# Reading a nanobody interface on a flavodoxin-like domain, swap by swap

The surface covered here is a strand edge and its neighbours: a greasy patch between strands and a helix, flanked by loops with polar and charged groups. It belongs to a flavodoxin-like domain-containing protein from Spirochaetota, and the binder is a nanobody. Structures and binding outcomes alike are computed predictions; nothing here has been measured in a laboratory.

Target sequence: MRVALIAFIDKPDRRVQNIMQKMANAAASKGNQVDAINGNEDLVNTRLTVYDYIAVCTRPQGLFGGKLPRRISDFLATSGTISGKKGCALVLKSGFSSAKTCKNLMKALEAEGLMLDYFDIVGDEDHAALVGKKIG

Starting nanobody, the first baseline: EVQLVESGGGLVQPGGSLRLSCVGSGRTFSINSTGWYRQAPGQEPEFLARIFQSGNTNYADSVKGRFTISRDLAKSTVYLQMDYLKPEDTAVYYCNAFILATLSYAWGQGTQVTVSS

The predicted pose of the binder on its target:
């Protein structure tokens, strides 16, 4: 499948970088074409319509509250329709708000019409490899 | 490390064409996408086009239909074909590469394009 792996992550540390690379590699090893997209880059007219599967990955903002980066909704509003496509919600484990953040991410993606078939909170590279096999 | 070098800029008449090249060296296998930007004096940088690993392309409205991004993977080179050039296309043109392993960009040094009669 053609997979968009979209990252909304500020100031990634080495752990986050390794998790992202491991997920992308695992998804590709299953025969997917994986495009890694920096969701925080101010790209106009990103063409999400060409992908079969949309994976969105973010990190909780702060230790509590589960707020999403506003950039997520802004990016999806300008990237063409994802309504009816399959996809997943992924949160990089951080603090105590990862579960709330994941719930809010799922709601935001479903509001755009994405048909979620998977979600997870990802804490390390071994887990990332398993998650990557679920993408696509 | 990834290094990028732009070339192909120059002086061209309105209505003319140029092809810019962005040649990558170093760990080019780690590049997830390559994009083109431009910056005129006193202006903010402007996104123009990006090509992803899959071959999917993305264009700013201001250049759609006139500019075409393409690549030659064997040469680790990404091109920007610019047609029907106008004086407002005058700028320094930069390429960059998105690298997922660092979630960061490598930038070229830029090439000047001047559209003037």

Residues are numbered sequentially along each chain, not by an antibody scheme.

In the starting model, the nanobody's CDR2 loop lies along the target strand holding Asp35 and Ile37, and reaches Val44 and Tyr51. Its CDR3 loop covers Ala36, Asn38 and the helix residues Gln17, Met20 and Gln21, with Pro12 and Glu41 at the edges. From CDR1, binder Asn32 rests against Ala36.

Each mutant below is compared with the baseline, the best design so far. Try answering each question before reading its result.

## Gln53Ser, Ser54Arg, Asn56Glu

This mutant makes three swaps in CDR2. In the baseline, Gln53 and Ser54 each make a backbone hydrogen bond to target Asp35, and the Ser54 side chain adds another. Asn56 hydrogen-bonds to target Tyr51.

Claim: this mutant and the baseline are predicted to bind the target about equally. True or false?

Result: False; the mutant is predicted to bind far worse, and the baseline stays. The model gives no reliable placement, so new contacts can't be read. Arg54 near Asp35 pairs opposite charges, so charge alone doesn't explain the drop. Crowding by the longer side chain is possible, but the three swaps can't be separated.

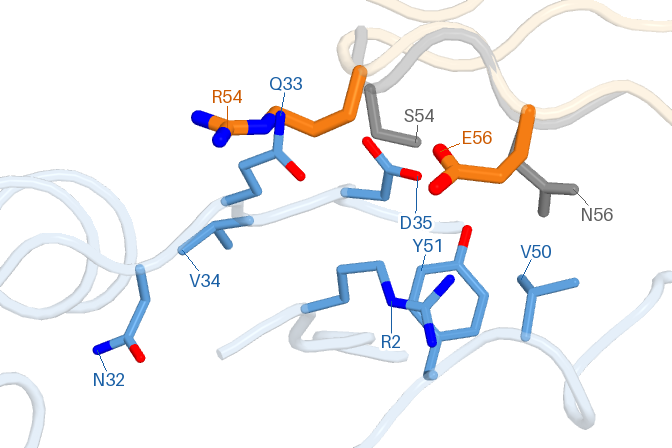
Asn56Glu and Ser54Arg laid onto the baseline's pose, near target Asp35 and Tyr51; old side chains are gray, new ones orange and target residues blue. Throughout, dashed lines are the polar contacts of just the one model drawn; a bond that most other predictions lack is treated as absent in the text.

## Tyr105Leu

Binder Tyr105 sits late in CDR3. It hydrogen-bonds to target Asn38 and packs against target Glu41. The swap replaces its ring and hydroxyl with a smaller, purely greasy side chain.

Suppose Tyr105Leu were present. Would this binder be expected to become a poorer one?

Result: Yes, a far poorer one by prediction, and the baseline stays. No trustworthy pose emerges. A likely reason is that leucine can't hydrogen-bond through its side chain, leaving polar Asn38 without its partner.

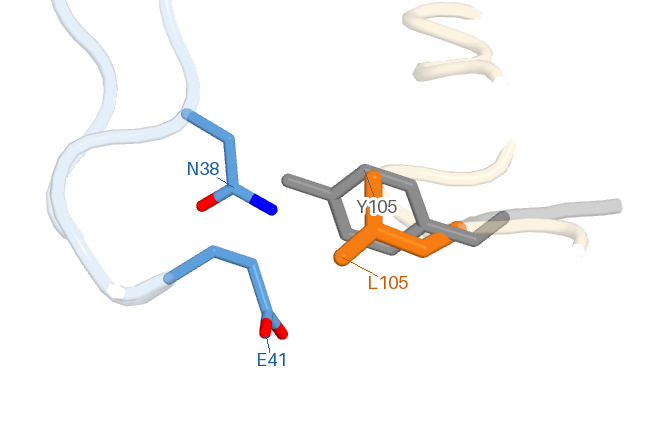
Tyr105Leu in close-up, with target Asn38 and Glu41.

## Asn56Leu, Thr102Gln, Leu103Asn

One swap falls in CDR2 and two in CDR3. Asn56 hydrogen-bonds to target Tyr51, Thr102 makes a backbone hydrogen bond to target Gln17, and Leu103 packs against target Pro12.

Does this trio make the binder stickier to the target, as modelled?

Result: Yes, stickier by prediction, and this mutant becomes the baseline. Leu56 now packs against Tyr51, while Gln102 makes only slight contact with Pro12 and Gln17. The Asn103 side chain hydrogen-bonds to Asn38 and to the backbone of Ala7 and Ile9, packs against those last two, and its own backbone bonds to Asn40. Phe98 also gains Ile37. Hydrogen bonds from Ala101 to Gln21 and from Tyr105 to Asn38 disappear. The new polar contacts at 103 may help, but no single swap can claim the gain.

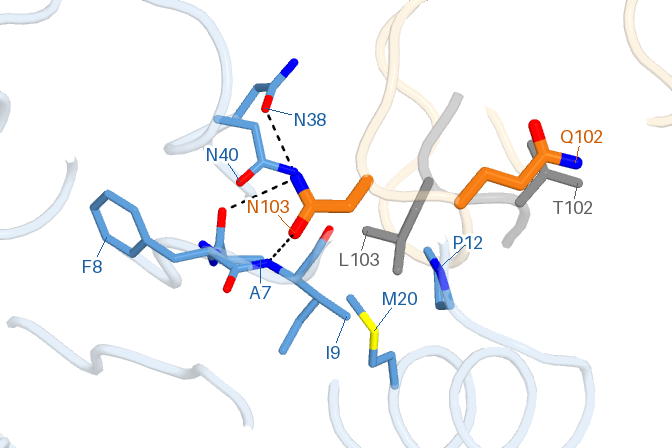
Leu103Asn and Thr102Gln in close-up, with target Ala7, Ile9, Pro12, Asn38 and Asn40 among the residues drawn.

## Phe52Pro, Leu100Tyr, Asn103Gly

Phe52, in CDR2, packs against target Asp35. Leu100, in CDR3, packs against target Met20 and Ala36. Asn103 holds the hydrogen bonds and packing just described.

Claim: this mutant and the baseline are predicted to bind about equally. True or false?

Result: False; the mutant is predicted to bind far worse, and the baseline stays. The model settles on no dependable pose. Glycine has no side chain with which to keep Asn103's contacts, which may contribute, though the other two swaps could matter as much.

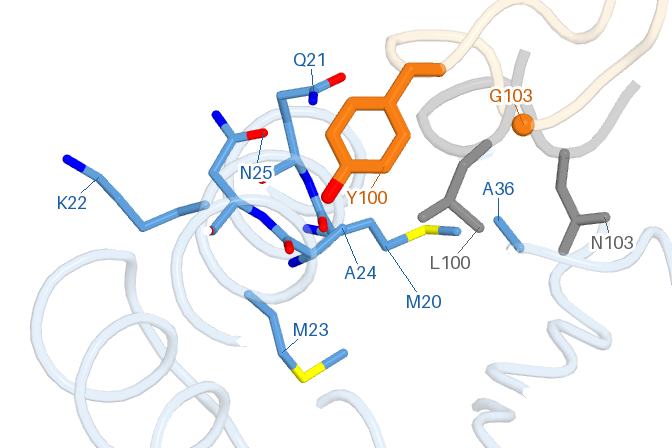
Asn103Gly and Leu100Tyr laid onto the baseline's pose, with target Met20, Ala24 and Ala36 among the residues drawn.

## Ser104Arg

Binder Ser104 is a small CDR3 residue that only grazes target Asn38 and Glu41. The swap puts a long, positively charged side chain there.

Suppose Ser104Arg were present. Would the predictions make this a poorer binder?

Result: Yes, a far poorer one by prediction, and the baseline stays. No firm pose is found. Arginine's charge should suit nearby Glu41, so its bulk is the likelier problem, though the slight contacts of Ser104 don't explain so large a drop.

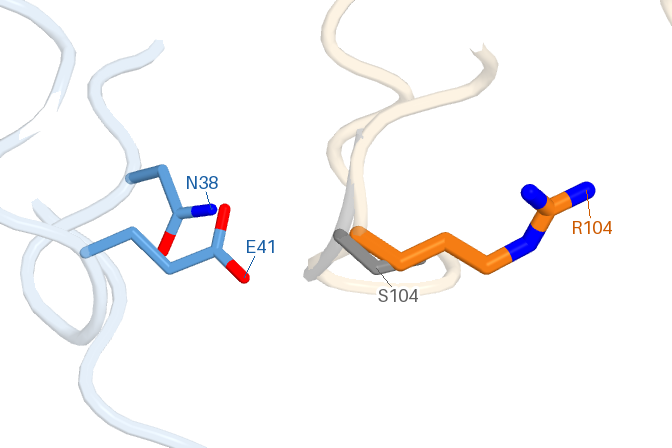
Ser104Arg in close-up, with target Asn38 and Glu41.

## Ser54Leu, Ala101Tyr, Tyr105Leu

Ser54 bonds to target Asp35 through both backbone and side chain. Ala101 packs against target Gln17. Tyr105 now packs against target Asn38, Glu41 and Leu43.

Does this mutant come out stickier to the target in the model?

Result: No, far less sticky by prediction, and the baseline stays. Again the pose can't be trusted. Leu54 can't replace the serine side chain's hydrogen bond to Asp35, a plausible part of the loss. Tyr105Leu is also predicted to do badly alone, in the starting design, so the blame can't be assigned.

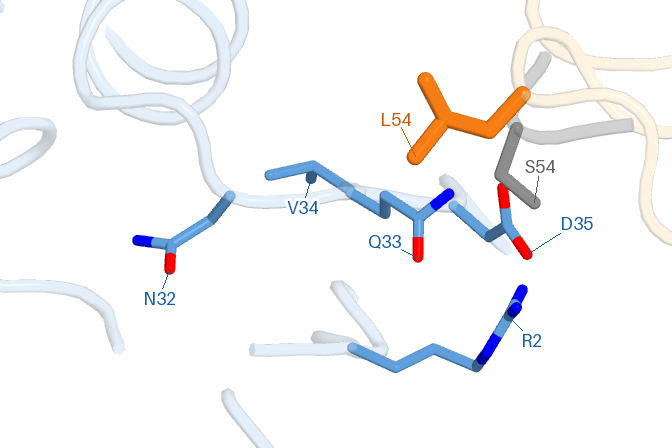
Ser54Leu laid onto the baseline's pose, with target Gln33, Val34 and Asp35 among the residues drawn.

## Phe98Pro, Asn103Phe, Ser104Asn

All three swaps sit in CDR3. Phe98 packs against target Ala36, Ile37 and Asn38. Asn103 bonds to Asn38, Asn40 and the backbone of Ala7 and Ile9, and Ser104 lightly touches Asn38 and Glu41.

Claim: this mutant and the baseline are predicted to hold the target about equally well. True or false?

Result: False; the mutant is predicted to bind far worse, and the baseline stays. The model offers no convincing pose. Proline lacks the aromatic ring that Phe98 lays against the strand, a possible reason, but the swaps aren't tested separately.

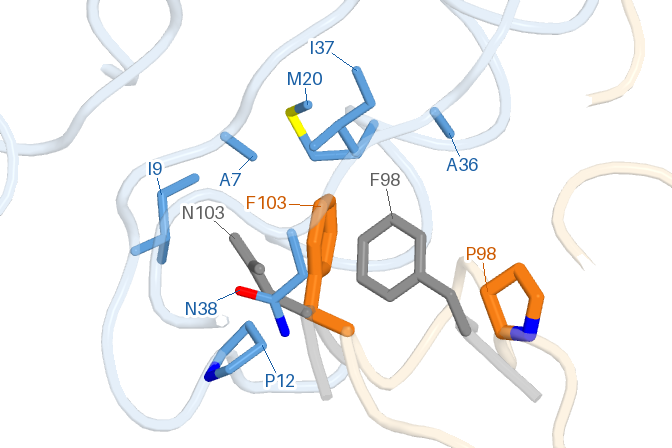
Asn103Phe and Phe98Pro in close-up, with target Ala7, Ile9, Ala36, Ile37 and Asn38 among the residues drawn.

## Leu100Phe

Binder Leu100 points from CDR3 at target Met20, on a helix, and Ala36, on a strand. The swap exchanges one greasy side chain for a larger, aromatic one.

Suppose Leu100Phe were present. Would this binder be expected to become a poorer one?

Result: No, a better one by prediction, and it becomes the baseline. Phe100 packs against Leu5, Ala7 and Ala24 as well as Met20 and Ala36. Asn103 loses its packing against Ala7 and Ile9. The likely reason is size: the larger greasy ring covers more of a greasy patch.

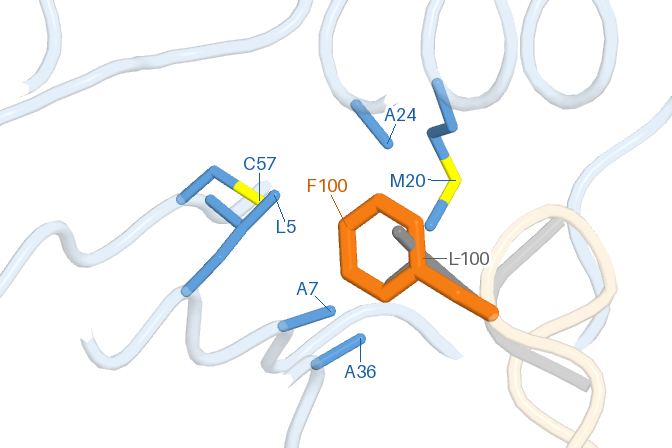
Leu100Phe in close-up, with target Leu5, Ala7, Met20, Ala24, Ala36 and Cys57.

## Asn103Val

In this baseline, the side chain of binder Asn103 hydrogen-bonds to the backbone of target Ile9. The swap trades that polar group for a compact, greasy one.

Does Asn103Val make this binder stickier to the target, by prediction?

Result: Yes, stickier by prediction, and it becomes the baseline. Val103 packs against Pro12 and Met20. Elsewhere, Asn58 trades its bond to the Asn45 backbone for one to Thr46, Tyr105 gains a hydrogen bond to Glu41, and Phe47 loses its packing against Asn45. Valine probably suits its greasy neighbours better than asparagine does.

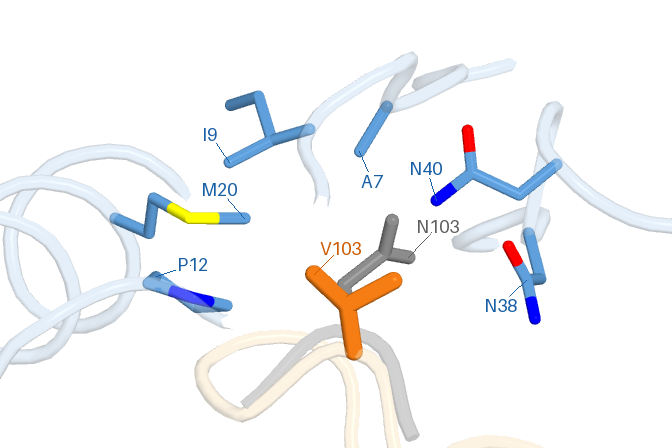
Asn103Val in close-up, with target Ile9, Pro12 and Met20 among the residues drawn.

## Phe52Glu, Ser54Pro, Phe100Glu

Phe52 packs against target Asp35. Ser54 packs against target Gln33 and bonds to Asp35 through backbone and side chain. Phe100 fills the patch formed by target Leu5, Ala7, Met20, Ala24 and Ala36.

Claim: this mutant and the baseline are predicted to bind about equally. True or false?

Result: False; the mutant is predicted to bind far worse, and the baseline stays. There is no reliable pose to read. A charged glutamate is a poor match for the greasy patch around position 100, and another beside Asp35 would face like charge. Either could contribute.

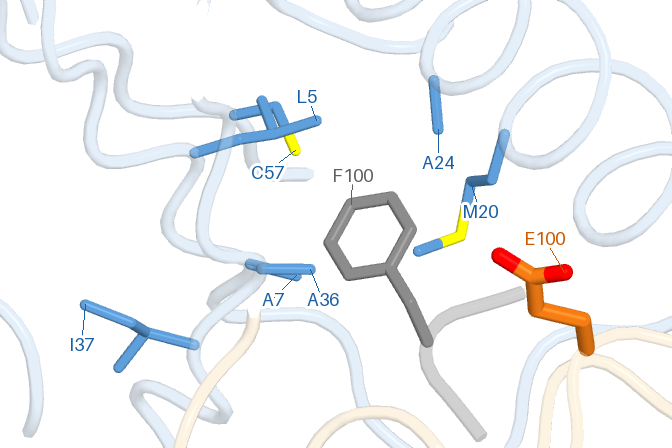
Phe100Glu laid onto the baseline's pose, with target Leu5, Ala7, Met20, Ala24 and Ala36 among the residues drawn.

## Tyr105Asn

Binder Tyr105 now hydrogen-bonds to both target Asn38 and Glu41, and packs against Glu41. The swap keeps a polar side chain but removes the ring.

Suppose Tyr105Asn were present. Would it be predicted to make a poorer binder?

Result: Yes, a poorer one by prediction, and the baseline stays. Asn105 keeps the bond to Glu41 but loses the one to Asn38 and the packing. Gln53's backbone bond to Asp35 also goes. The smaller side chain probably can't do both of tyrosine's jobs.

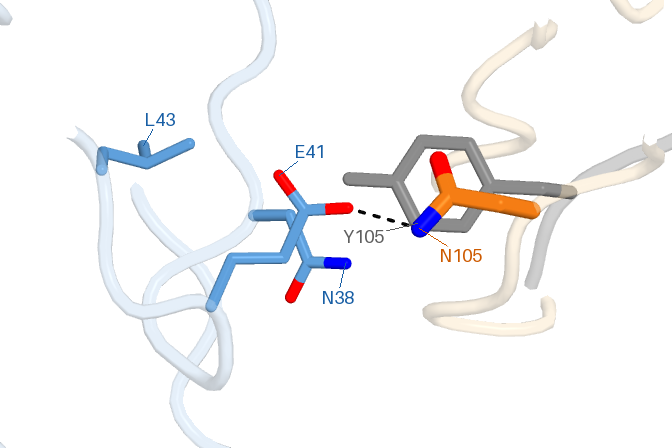
Tyr105Asn in close-up, with target Asn38, Glu41 and Leu43.

## Ser54Glu

Binder Ser54 packs against target Gln33 and bonds to target Asp35 through both its backbone and its side chain. The swap introduces a longer, negatively charged side chain.

Does Ser54Glu make this binder stickier in the model?

Result: No, far less sticky by prediction, and the baseline stays. Glu54 packs against Gln33 and Asp35, but both hydrogen bonds to Asp35 are gone. So are Gln53's backbone bond to Asp35, Asn58's bond to Thr46 and Phe98's packing against Ala36. New packing by Phe52 on Ile37 and by Tyr105 on Asn38 doesn't make up for this. Repulsion between the negative charges of Glu54 and Asp35 is the likely cause.

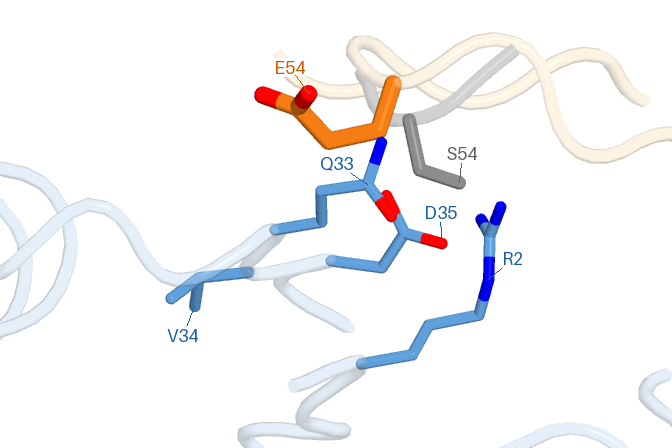
Ser54Glu in close-up, with target Arg2, Gln33, Val34 and Asp35.

## Tyr105Met

Binder Tyr105 bonds to target Asn38 and Glu41 and packs against Glu41. The swap gives a long, flexible, greasy side chain without a hydroxyl.

Claim: the Tyr105Met mutant and the baseline are predicted to bind about equally. True or false?

Result: False; the mutant is predicted to bind worse, and the baseline stays. Met105 packs against Asn38 and Glu41 but makes neither hydrogen bond. Binder Tyr37 and Arg50 newly reach Glu41, by a hydrogen bond and a salt bridge, while Gln53, Ser54 and Asn58 lose contacts with Asp35, Gln33 and Thr46. Packing without tyrosine's polar group seems insufficient here.

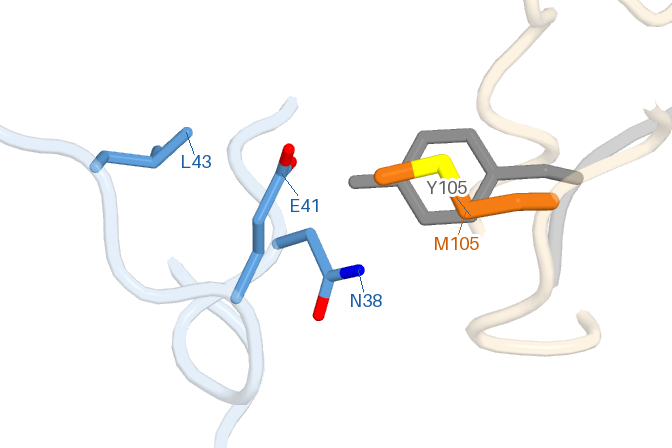
Tyr105Met in close-up, with target Asn38, Glu41 and Leu43.

## Phe100Leu

Binder Phe100 packs against target Leu5, Ala7, Met20, Ala24 and Ala36. The swap restores the starting leucine, now with Val103 nearby.

Suppose Phe100Leu were present. Would this be a poorer binder, as computed?

Result: Yes, a far poorer one by prediction, and the baseline stays. Leu100 keeps every one of those neighbours except Ala7. Its smaller side chain probably fills the patch less well, though one lost contact hardly accounts for the size of the drop.

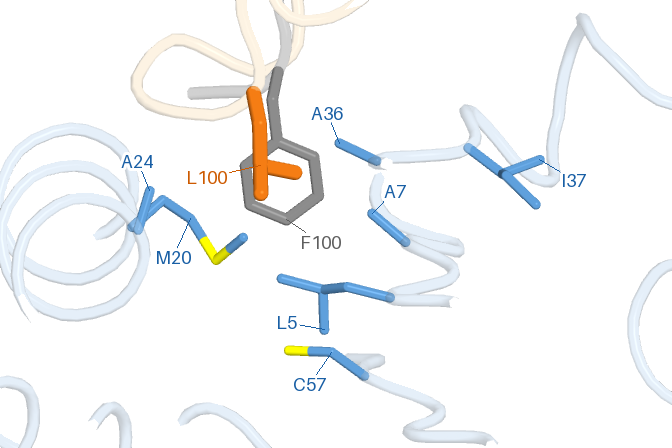
Phe100Leu in close-up, with target Leu5, Ala7, Met20, Ala24 and Ala36 among the residues drawn.

## Asn32Leu, Leu56Pro, Val103Ala

This mutant changes all three CDRs. Asn32 packs against target Ala36, Leu56 against target Tyr51, and Val103 against target Pro12 and Met20.

Does this mutant become stickier to the target, by prediction?

Result: No, far less sticky by prediction, and the baseline stays. The whole pose shifts. Leu32 has no steady contact, Pro56 packs against Arg2 instead of Tyr51, and Ala103 keeps Pro12 but loses Met20. Hydrogen bonds from Gln53, Asn58 and Tyr59 to the target vanish too. Lost greasy bulk at 56 and 103 may contribute, but the shares can't be divided.

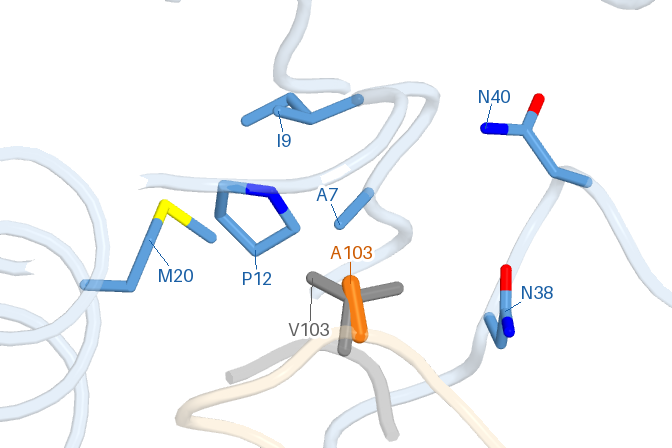
Val103Ala in close-up, with target Ile9, Pro12 and Met20 among the residues drawn.

## Phe100Tyr

Binder Phe100 sits in the same greasy patch as before. The swap keeps the ring and adds one hydroxyl.

Claim: the Phe100Tyr mutant and the baseline are predicted to bind about equally. True or false?

Result: False; the mutant is predicted to bind worse, and the baseline stays. Tyr100 packs against all the same residues, but hydrogen bonds are lost elsewhere: Gln53 to Asp35, Asn58 to Thr46 and Tyr105 to Glu41. A polar hydroxyl in greasy surroundings is the probable cost.

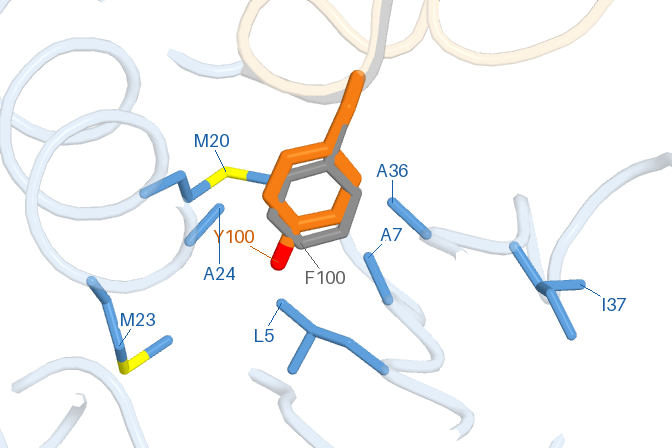
Phe100Tyr in close-up, with target Leu5, Ala7, Met20, Ala24 and Ala36 among the residues drawn.

## Phe100Asn

The same Phe100, with the same greasy neighbours on the target, is now swapped for a small, polar side chain.

Suppose Phe100Asn were present. Would the model call this a poorer binder?

Result: Yes, a far poorer one by prediction, and the baseline stays. No dependable pose is found. Asparagine offers neither the ring nor the greasy character that this patch appears to favor.

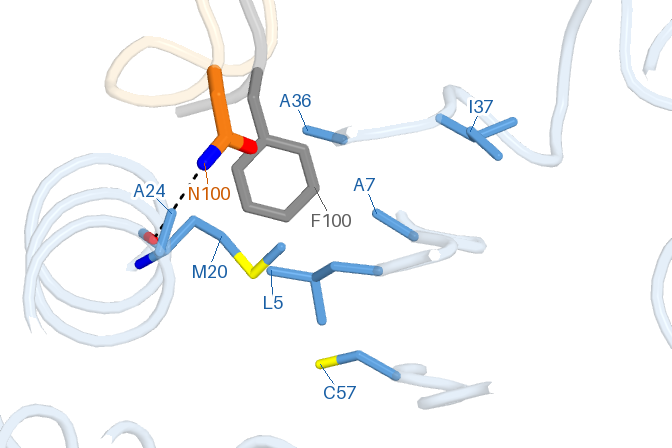
Phe100Asn in close-up, with target Leu5, Ala7, Met20, Ala24 and Ala36 among the residues drawn.

## Ser54Tyr, Phe98Leu, Tyr105Met

Ser54 packs against target Gln33 and bonds to target Asp35, Phe98 packs against target Ala36, Ile37 and Asn38, and Tyr105 bonds to target Asn38 and Glu41.

Does this mutant come out stickier to the target, as predicted?

Result: No, far less sticky by prediction, and the baseline stays. The pose is too uncertain to read. Tyr105Met is predicted to weaken binding alone, probably through its missing hydrogen bonds; the other two swaps can't be judged separately.

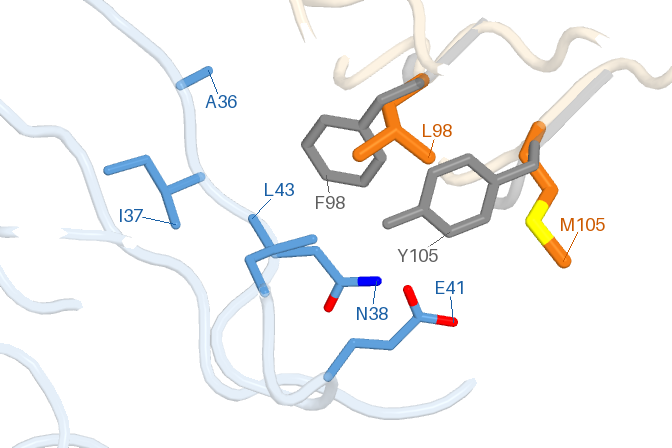
Phe98Leu and Tyr105Met laid onto the baseline's pose, with target Ala36, Ile37, Asn38, Glu41 and Leu43.

## The design that remains

The best design overall is the baseline set by Asn103Val. Relative to the start it carries Asn56Leu, Leu100Phe, Thr102Gln and Leu103Val, and it is predicted to bind far better, with a confidently modelled interface.

Final nanobody sequence: EVQLVESGGGLVQPGGSLRLSCVGSGRTFSINSTGWYRQAPGQEPEFLARIFQSGLTNYADSVKGRFTISRDLAKSTVYLQMDYLKPEDTAVYYCNAFIFAQVSYAWGQGTQVTVSS

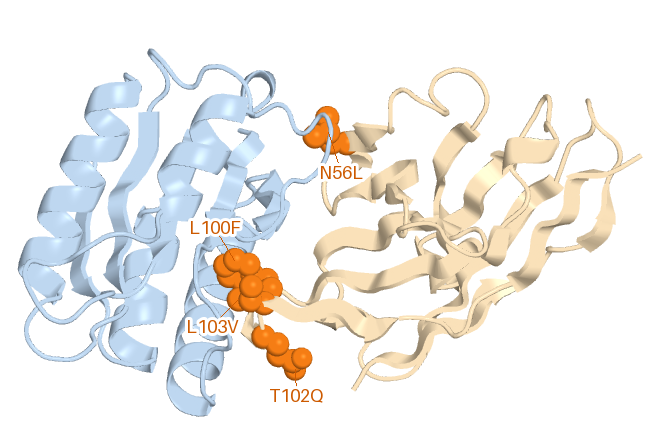
The whole final complex, with the target pale blue, the binder pale orange and the side chains that differ from the start shown as orange spheres.

## What this target wants from a binder

The predictions favor a large, greasy aromatic side chain at binder position 100, against target Leu5, Ala7, Met20, Ala24 and Ala36. Phenylalanine does best there; leucine, tyrosine and asparagine each do worse when swapped in alone.

Position 105 favors tyrosine, which combines packing with hydrogen bonds to Asn38 and Glu41. Asparagine and methionine each keep only part of that, and leucine also fails alone.

Beside Asp35, position 54 favors a small side chain that can hydrogen-bond, as serine does. Negative charge is best avoided there: glutamate alone is predicted to be very costly. Position 104 favors staying small, since arginine alone does badly.

At 103, with Phe100 in place, compact and greasy valine is predicted to beat asparagine near Pro12 and Met20. Leucine at 56 suits Tyr51 in the model, but it arrived with other swaps, so its own value is unproven. The same doubt covers Phe52 and Phe98: every mutant that replaces them is predicted to do far worse, but always with other swaps present. Keeping both aromatics is the cautious choice.